Student: How does a small helical binder cover a surface of exposed leucines and tyrosines while also accommodating the charged groups around it? That is the problem at this site on an RpiR family transcriptional regulator from Erysipelotrichaceae.

The target, possibly one domain of the protein, is: MDFLTRLSLTTSWTDTEKTVVDHILADPESILTTSLKELAKTCFVSTSTIYRLLSKLELEGFSSLQNEISRSLLHRENATSSVDKNYPFSQMQTHYEILSQLKTDYEETLNTQKNLFDLYSLYEAAKAMHNASTIDLYTTAGNLGFFKNFQFQLREIGVNVHMVENDYEQMLMASSSGPDHLAIVLTMEGRGMLLHNLAGALEKSGTPVLLMSSSTYKSEFKNVKAHILIGHDEHHYRKISSFATRLSILYILDVLYAVYFQTDYEENLNKKFLYYHRLNPSIED

The starting binder, our first reference, is: MKKMTASQALSSMRFLLEIFIQYADEMKDSSSDSSSDSSSDSSEENKEIMKIVKKEFEELVKEVKKNFPDDEEAQEEAKELVDQMKKNE

Here is the predicted structure of the unmutated complex.
């Protein structure tokens, strides 16, 4: 545990000592370029307050404090992964740096998501999709586009897939579903009442569920045949965009499509070509 | 209730074999690296999953023998998959 983290977890300070500690934690780099007297002046405390602080920290002097802070900052830089997913680019980056940074973000995102996959969960998901007569897709507004593309892909191989966009119609679809349906539910953290209400309706209808969610979502769904985890390093409210989350969702849906396609590869391929020829009767082999 | 084709049954058998091999390999790697780090609840969960996977695989073997006895290609592939499963037990 680095020095700055230990400092933040310690609670045995007097009021004047806490003032100095809070200042150090707020701007630890400023401590590296100041003196003990200047720090005391900045914090409106006596120099003896700083000496007591050093004594409680078992430090020989102000230089020792500066050395511990420097080591802690260096340790934090070296322990950082490559990217802050909430701020994937900055105002002062060159455009080439933006290209490179987003590419690095995508590579890390795909690696993380690949490692989150569990082949047994994928097998159970594919089996549930295969056994269903109808697949019903449930999500919130930001993710509807992914499901619309997924629906299109599955329709190209003859799969019966339903999706509706408003919350009331999703509740109607859930309430009218049954054991021969599969509900595929996509949510990150399950915010709002829609997911709570859907879980109740799908339980009453006896509808099996394929859940796609972050690891932090505490699921209320009961008849879950498979749970596919979505990589999640981004804050919902404090981010420029959901670049990593969007890529993870796309990757998962493409994997589900490919694994499902493979369960009956020749038939699915034949259906796709047959439907294409029906749409384009002038095309010959 | 959907009836499985021979192709669908064999595809499921290949998938289940892949899962079994992956879990078996992960358990070998864990025990060869450090015994103190690898003796957790996750090791017992993996053994339970491998047991379920093997049971489902064996049920599909019976399905292929029962429902497609005259499909020589399906029987040959099913036999090869059974042999591979046994090698990884």
């Amino acid at each position: 545990m680095d020095f700055l983290t230990r400092l933040s977890l310690t609670t045995s300070w007097t009021d004047t000592e806490k003032t100095v500690v809070d200042h150090i934690l707020a701007d630890p780099e400023s401590i590296l370029t100041t003196s003990l007297k200047e720090l005391a002046k900045t914090c409106f405390v006596s120099t003896s307050t700083i000496y007591r602080l050093l004594s409680k920290l078992e430090l020989e002097g102000f230089s020792s404090l500066q050395n511990e802070i420097s080591r802690s900052l260096l340790h934090r830089e070296n322990a950082t992964s490559s990217v802050d997913k909430n701020y994937p680019f900055s105002q002062m980056q060159t455009h080439y740096e933006i290209l490179s940074q987003l590419k690095t973000d995508y590579e890390e995102t795909l690696n993380t998501q690949k490692n989150l996959f569990d082949l047994y969960s994928l097998y159970e998901a594919a089996k549930a999709m295969h056994n269903a007569s109808t697949i019903d897709l449930y999500t919130t507004a930001g993710n509807l586009g992914f499901f619309k593309n997924f629906q299109f892909q599955l329709r190209e191989i003859g799969v019966n897939v339903h999706m509706v966009e408003n919350d009331y119609e999703q509740m109607l679809m859930a309430s009218s579903s049954g054991p021969d349906h599969l509900a595929i539910v996509l949510t990150m953290e399950g915010r709002g009442m829609l997911l709570h209400n859907l879980a109740g309706a799908l339980e009453k209808s006896g509808t099996p569920v394929l859940l796609m969610s972050s690891s932090t979502y505490k699921s209320e769904f009961k008849n879950v045949k498979a749970h596919i985890l979505i990589g999640h390093d981004e804050h919902h409210y404090r981010k420029i965009s959901s670049f990593a989350t969007r890529l993870s969702i796309l990757y998962i849906l493409d994997v589900l499509y490919a694994v499902y396609f493979q369960t009956d590869y020749e038939e699915n391929l034949n259906k796709k070509f047959l439907y294409y020829h029906r749409l384009n009767p002038s095309i010959e082999d | 209730m959907k009836k499985m084709t021979a192709s669908q049954a064999l595809s499921s058998m290949r998938f289940l074999l892949e899962i079994f091999i992956q879990y078996a390999d992960e358990m070998k790697d864990s025990s060869s690296d450090s015994s103190s780090d690898s003796s957790s609840d996750s090791s017992e969960e993996n053994k339970e999953i491998m047991k379920i996977v093997k049971k489902e695989f064996e049920e599909l073997v019976k399905e292929v023998k029962k429902n497609f006895p005259d499909d020589e290609e399906a029987q040959e592939e099913a036999k090869e998959l059974v042999d591979q499963m046994k090698k990884n037990e």

Tutor: All structures and binding effects here are model predictions, so experiments might show something different. Residues numbered above 100 belong to the target, and the rest to the binder. The binder's first helix lays F15, L16 and I19 on a patch formed by L119, Y120, L122, Y123 and V259, while its second helix adds I49, V53 and E56. The target's acidic D118 and D264 flank the patch.

Student: Tell me if K2E/Y23F compromises predicted binding.

Tutor: Yes, it is compromised. K2, in the opening loop, hydrogen-bonds to the backbone of H130, whereas E2 finds no lasting partner. In the first helix, Y23 hydrogen-bonds to D118, but phenylalanine lacks the hydroxyl and only grazes it. Either loss could be responsible.

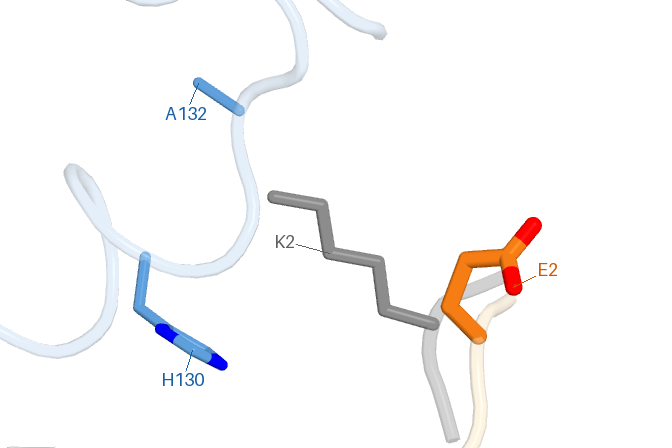
K2E beside the target's H130 and A132, with the old side chain gray, the new one orange and target residues blue. Dashes in these pictures mark polar contacts in a single prediction; the description keeps to bonds found in a majority of the models.

Student: Does S11Q weaken or strengthen binding in the model?

Tutor: It weakens it. S11, in the first helix, hydrogen-bonds to the backbone of Q262 and rests against T263. Q11 merely leans on Q262. A short side chain probably suits a spot so near the target's backbone.

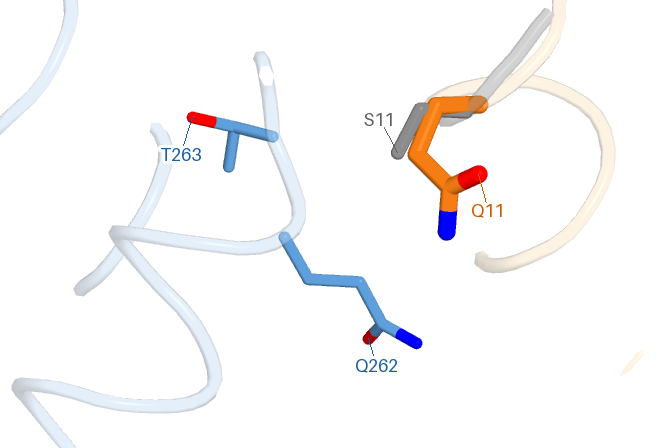
S11Q with the target's Q262 and T263.

Student: Give a verdict on Y23R: tighter, looser or the same predicted binding?

Tutor: Tighter. Tyrosine's hydrogen bond to D118 becomes a salt bridge, and a positive guanidinium is plausibly a better partner for that carboxylate than a neutral hydroxyl. This variant becomes the reference.

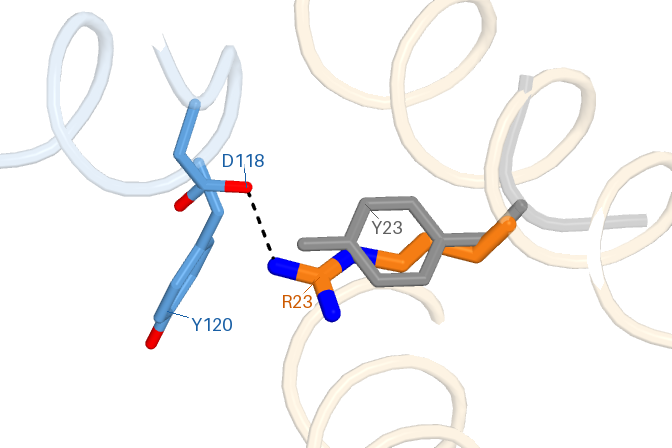
Y23R with the target's D118 and Y120.

Student: Would the L16Q variant be expected to bind less well than the reference?

Tutor: Yes, far less well. L16 lies against Y123. Glutamine keeps that contact and even adds a hydrogen bond, and Q8 gains one to the backbone of T263. But S11 loses Q262 and T263, and F15 loses L119. The new bonds apparently cannot make up for disturbed packing along the helix.

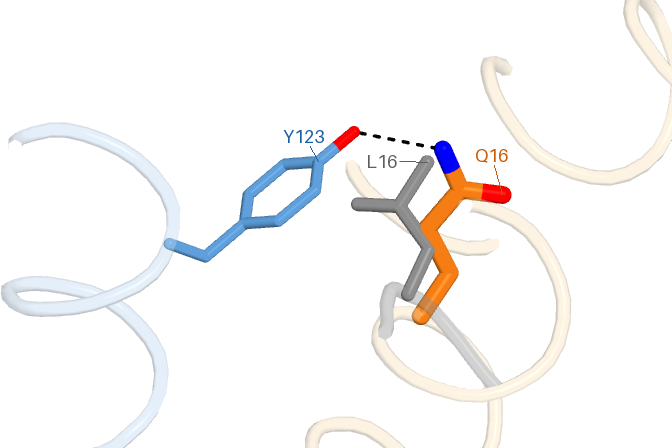
L16Q with the target's Y123.

Student: Tell me if L16M hurts binding in the model.

Tutor: It does, badly. Methionine is hydrophobic and sits against Y123 just as leucine does, so the contacts don't explain the drop. Leucine's particular shape may matter.

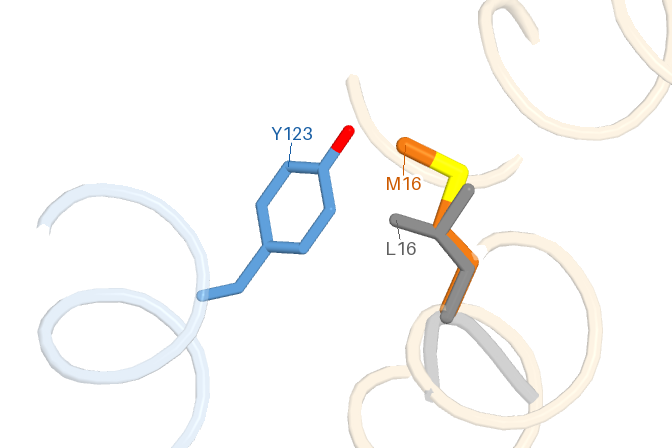
L16M with the target's Y123, the old binder laid onto the new pose.

Student: Does I19F weaken or strengthen predicted binding?

Tutor: It weakens it greatly. I19 nestles among L119, Y120 and Y123 in the middle of the patch. With phenylalanine, the binder cannot be placed reliably, so its new contacts are unknown. The ring may be too large for that space.

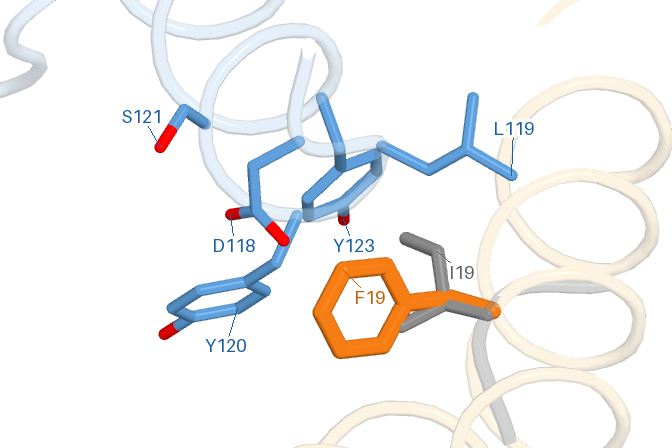
I19F laid onto the earlier design's pose, near the target's D118, L119, Y120, S121 and Y123.

Student: What is the computed verdict on E18R/R23Q: tighter, looser or the same?

Tutor: Much looser. In the reference, E18 of the first helix lies against L119 and R23 pairs with D118. The variant has no dependable binding geometry. It reverses one charge and removes the one that makes the salt bridge, and their effects can't be separated.

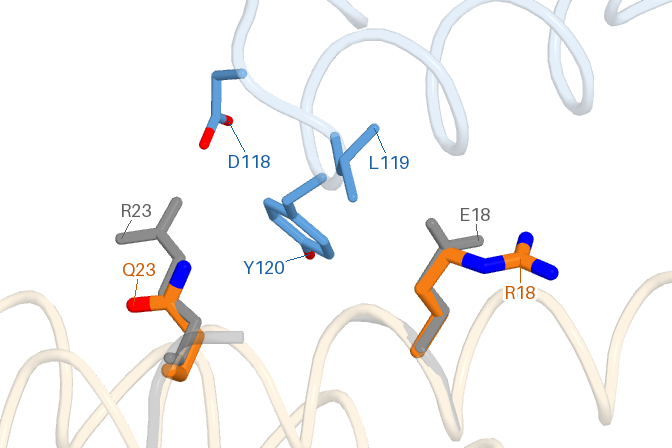
E18R/R23Q laid onto the earlier design's pose, near the target's D118, L119 and Y120.

Student: Would T5P/E18L be predicted to bind less well than the reference?

Tutor: Yes, by a wide margin. T5, in the opening loop, only brushes D264, and E18 touches L119. Leucine might seem a natural neighbor for L119, yet this variant's placement is also uncertain. Proline restricts the backbone and could contribute, so neither mutation can be blamed alone.

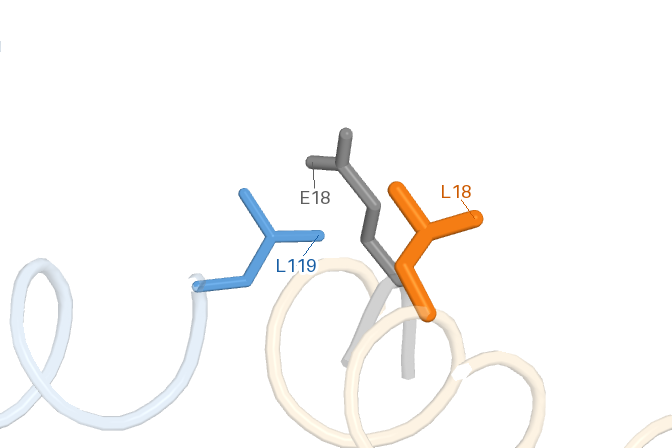
E18L with the target's L119.

Student: Tell me if Q8N/R23L compromises the modelled binding.

Tutor: Yes, severely. Q8, in the first helix, hydrogen-bonds to D264, while the shorter N8 instead meets H130 and bonds to the backbone of T263. L23 cannot form the salt bridge and has no stable contact. F15 also trades L119, L122 and V259 for Q262, which suggests that these changes to the flanks unseat the hydrophobic center.

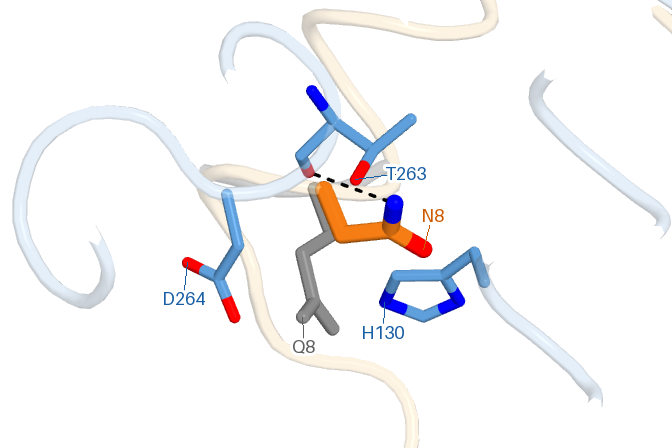
Q8N with the target's H130, T263 and D264.

Student: Does S11R/L16V weaken or strengthen the expected binding?

Tutor: It weakens it sharply. R11 keeps the backbone hydrogen bond to Q262 but rests on that residue instead of T263, and V16 still touches Y123. However, the binder shifts, and F15 comes away from L119 and L122. Either the bulkier arginine or the shorter, branched valine could change how the helix sits.

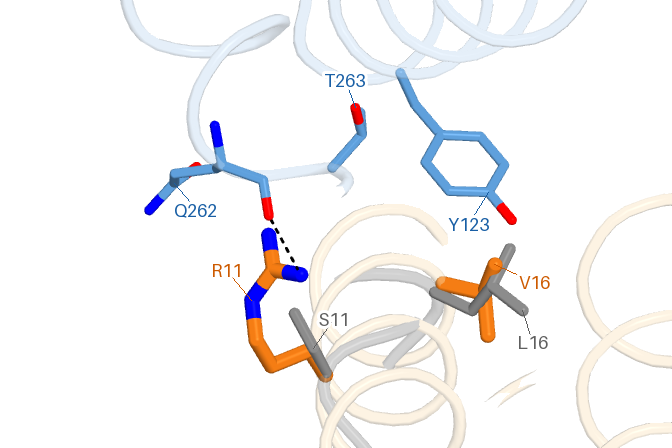
S11R/L16V with the target's Y123, Q262 and T263, the old binder laid onto the new pose.

Student: Give a verdict on M1S: tighter, looser or the same in the model?

Tutor: About the same. Neither methionine nor serine holds a lasting target contact at this tip of the chain, so there is probably little to gain or lose. The reference keeps M1.

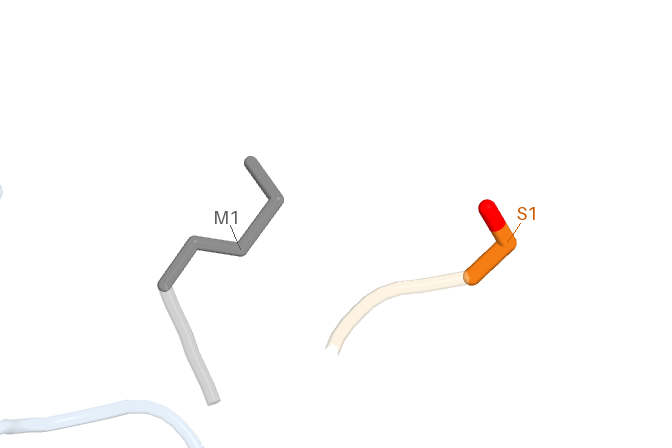
M1S with the old binder laid onto the new pose and no target residue close enough to draw.

Student: Would I19V/Q22N be expected to bind less well than the reference?

Tutor: No, about as well. V19 keeps L119 and Y120 but no longer reaches Y123, and N22 touches L119 as Q22 does. F15 loses L119 too. Slightly shorter side chains of the same chemistry seem tolerable in this stretch of the first helix, but they aren't carried forward.

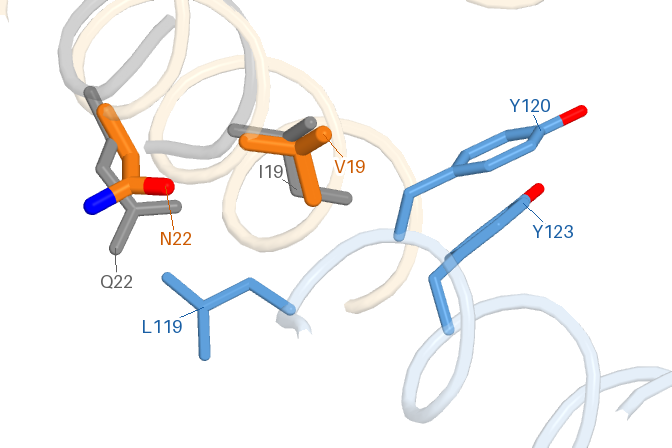
I19V/Q22N with the target's L119, Y120 and Y123.

Student: Tell me if V53Y compromises predicted binding.

Tutor: Yes, heavily. V53 sits on Y120 from the second helix. Tyrosine keeps that contact, reaches Y123 and hydrogen-bonds to E124, and M50 now meets Y120. But I49 loses Y120, and the R23 salt bridge with D118 breaks. The large ring seems to win its contacts by displacing more useful ones.

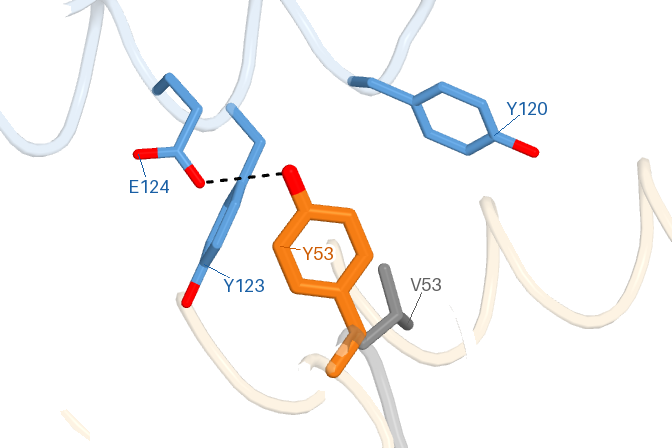
V53Y with the target's Y120, Y123 and E124.

Student: Does T5R/S42K weaken or strengthen binding in the model?

Tutor: It strengthens it. Where T5 hardly reaches D264, R5 forms salt bridges with both D264 and E267, although Q8 gives up its hydrogen bond to D264. Position 42, in the second helix, has no persistent target contact before or after. Arginine meeting an acidic patch is the likelier cause, but no variant isolates it. Both mutations join Y23R in the reference.

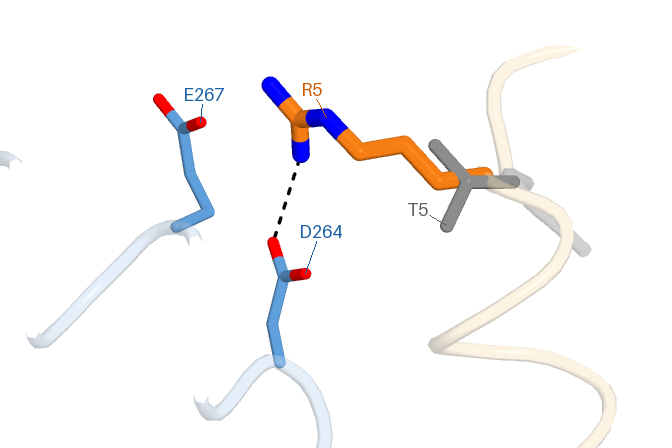
T5R with the target's D264 and E267.

Student: And the computed verdict on L16I: tighter, looser or the same?

Tutor: Looser. Isoleucine still touches Y123, and Q8 gains a bond to the backbone of T263, but S11 loses Q262 and T263 and R5 no longer lies against E267. Even an isomer seems to reseat the helix. Together with the glutamine and methionine variants, this suggests that the position needs leucine's shape as well as its hydrophobicity.

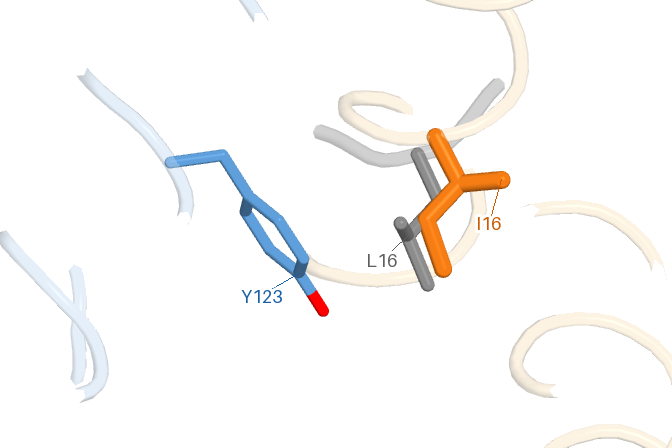
L16I with the target's Y123.

Student: Would E18I be predicted to bind less well than the reference?

Tutor: Yes, much less well. E18 lies against L119, which isoleucine scarcely reaches. The contacts of S11, R5 and Q8 change just as they do with L16I. Glutamate's reach or charge may help position the helix, which would also fit the paired variants carrying arginine or leucine here.

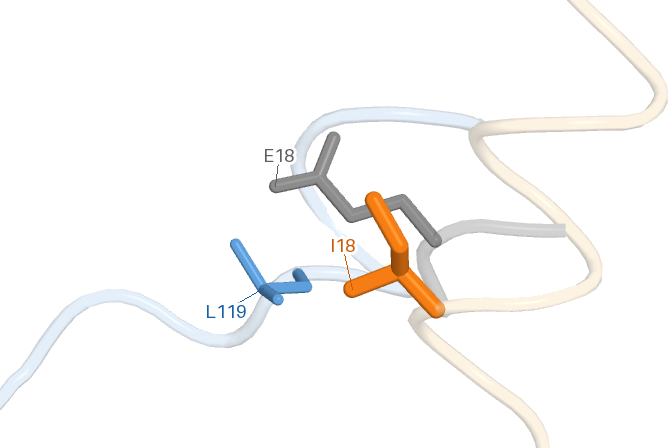
E18I with the target's L119.

Student: Tell me if S12F compromises predicted binding.

Tutor: It doesn't; it strengthens it. S12, in the first helix, barely meets Y123, whereas phenylalanine settles among Y123, A126, K127, H130 and T263, apparently filling a vacant hollow. The opening loop also engages, with M1 against K127 and the backbone of K2 hydrogen-bonding to H130 and N131. R5 loses its salt bridge with E267, but E56 is no longer close to the like-charged E124. This variant becomes the reference.

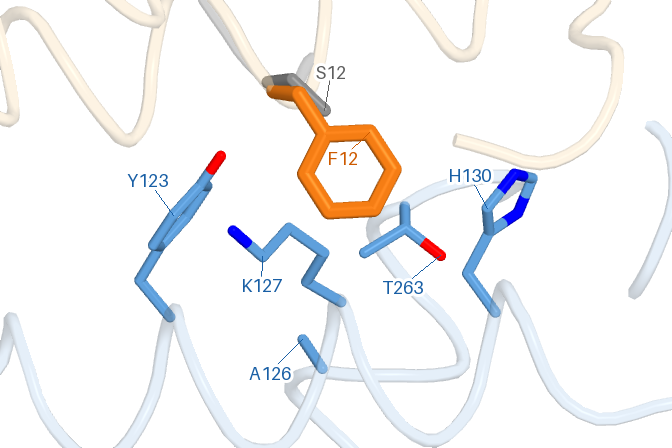
S12F with the target's Y123, A126, K127, H130 and T263.

Student: Which design comes out best overall?

Tutor: That one, which carries T5R/S12F/Y23R/S42K. It is predicted to bind far better than the starting design, and its interface is modelled with confidence.

Its sequence is: MKKMRASQALSFMRFLLEIFIQRADEMKDSSSDSSSDSSSDKSEENKEIMKIVKKEFEELVKEVKKNFPDDEEAQEEAKELVDQMKKNE

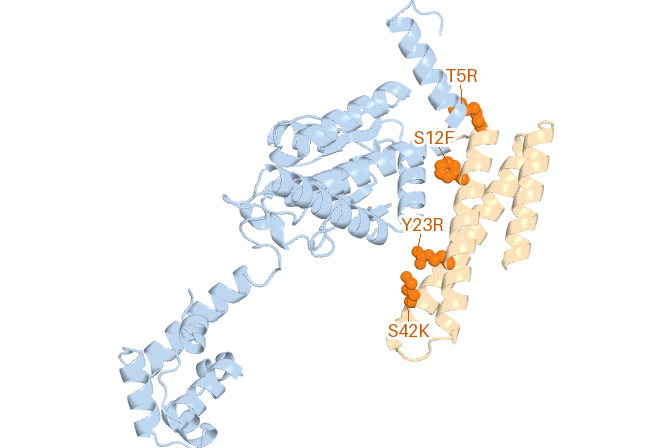
The whole final complex, with the target pale blue, the binder pale orange and the side chains that differ from the start as orange spheres.

Student: So what does this target want from a binder?

Tutor: The predictions favor a closely fitted hydrophobic center with positive charges at its acidic ends. In the center, that means an aromatic ring at 12 for the hollow by A126 and H130, F15 against L122, Y123 and V259, leucine specifically at 16, and a compact isoleucine or valine at 19. From the second helix, I49 and V53 cover Y120, while E56 hydrogen-bonds to Y123 and pairs with K127.

At the edges, they favor arginine at 23 for D118 and probably at 5 for D264, which Q8 also hydrogen-bonds in the final design. A small serine at 11 suits the backbone of Q262, and glutamate is best kept at 18, even beside the hydrophobic L119.

They argue against large rings at 19 or 53, longer side chains at 11, substitutes for L16 or E18, and giving up the partner for D118. An added contact appears most useful when it fills free space and leaves the central packing in place.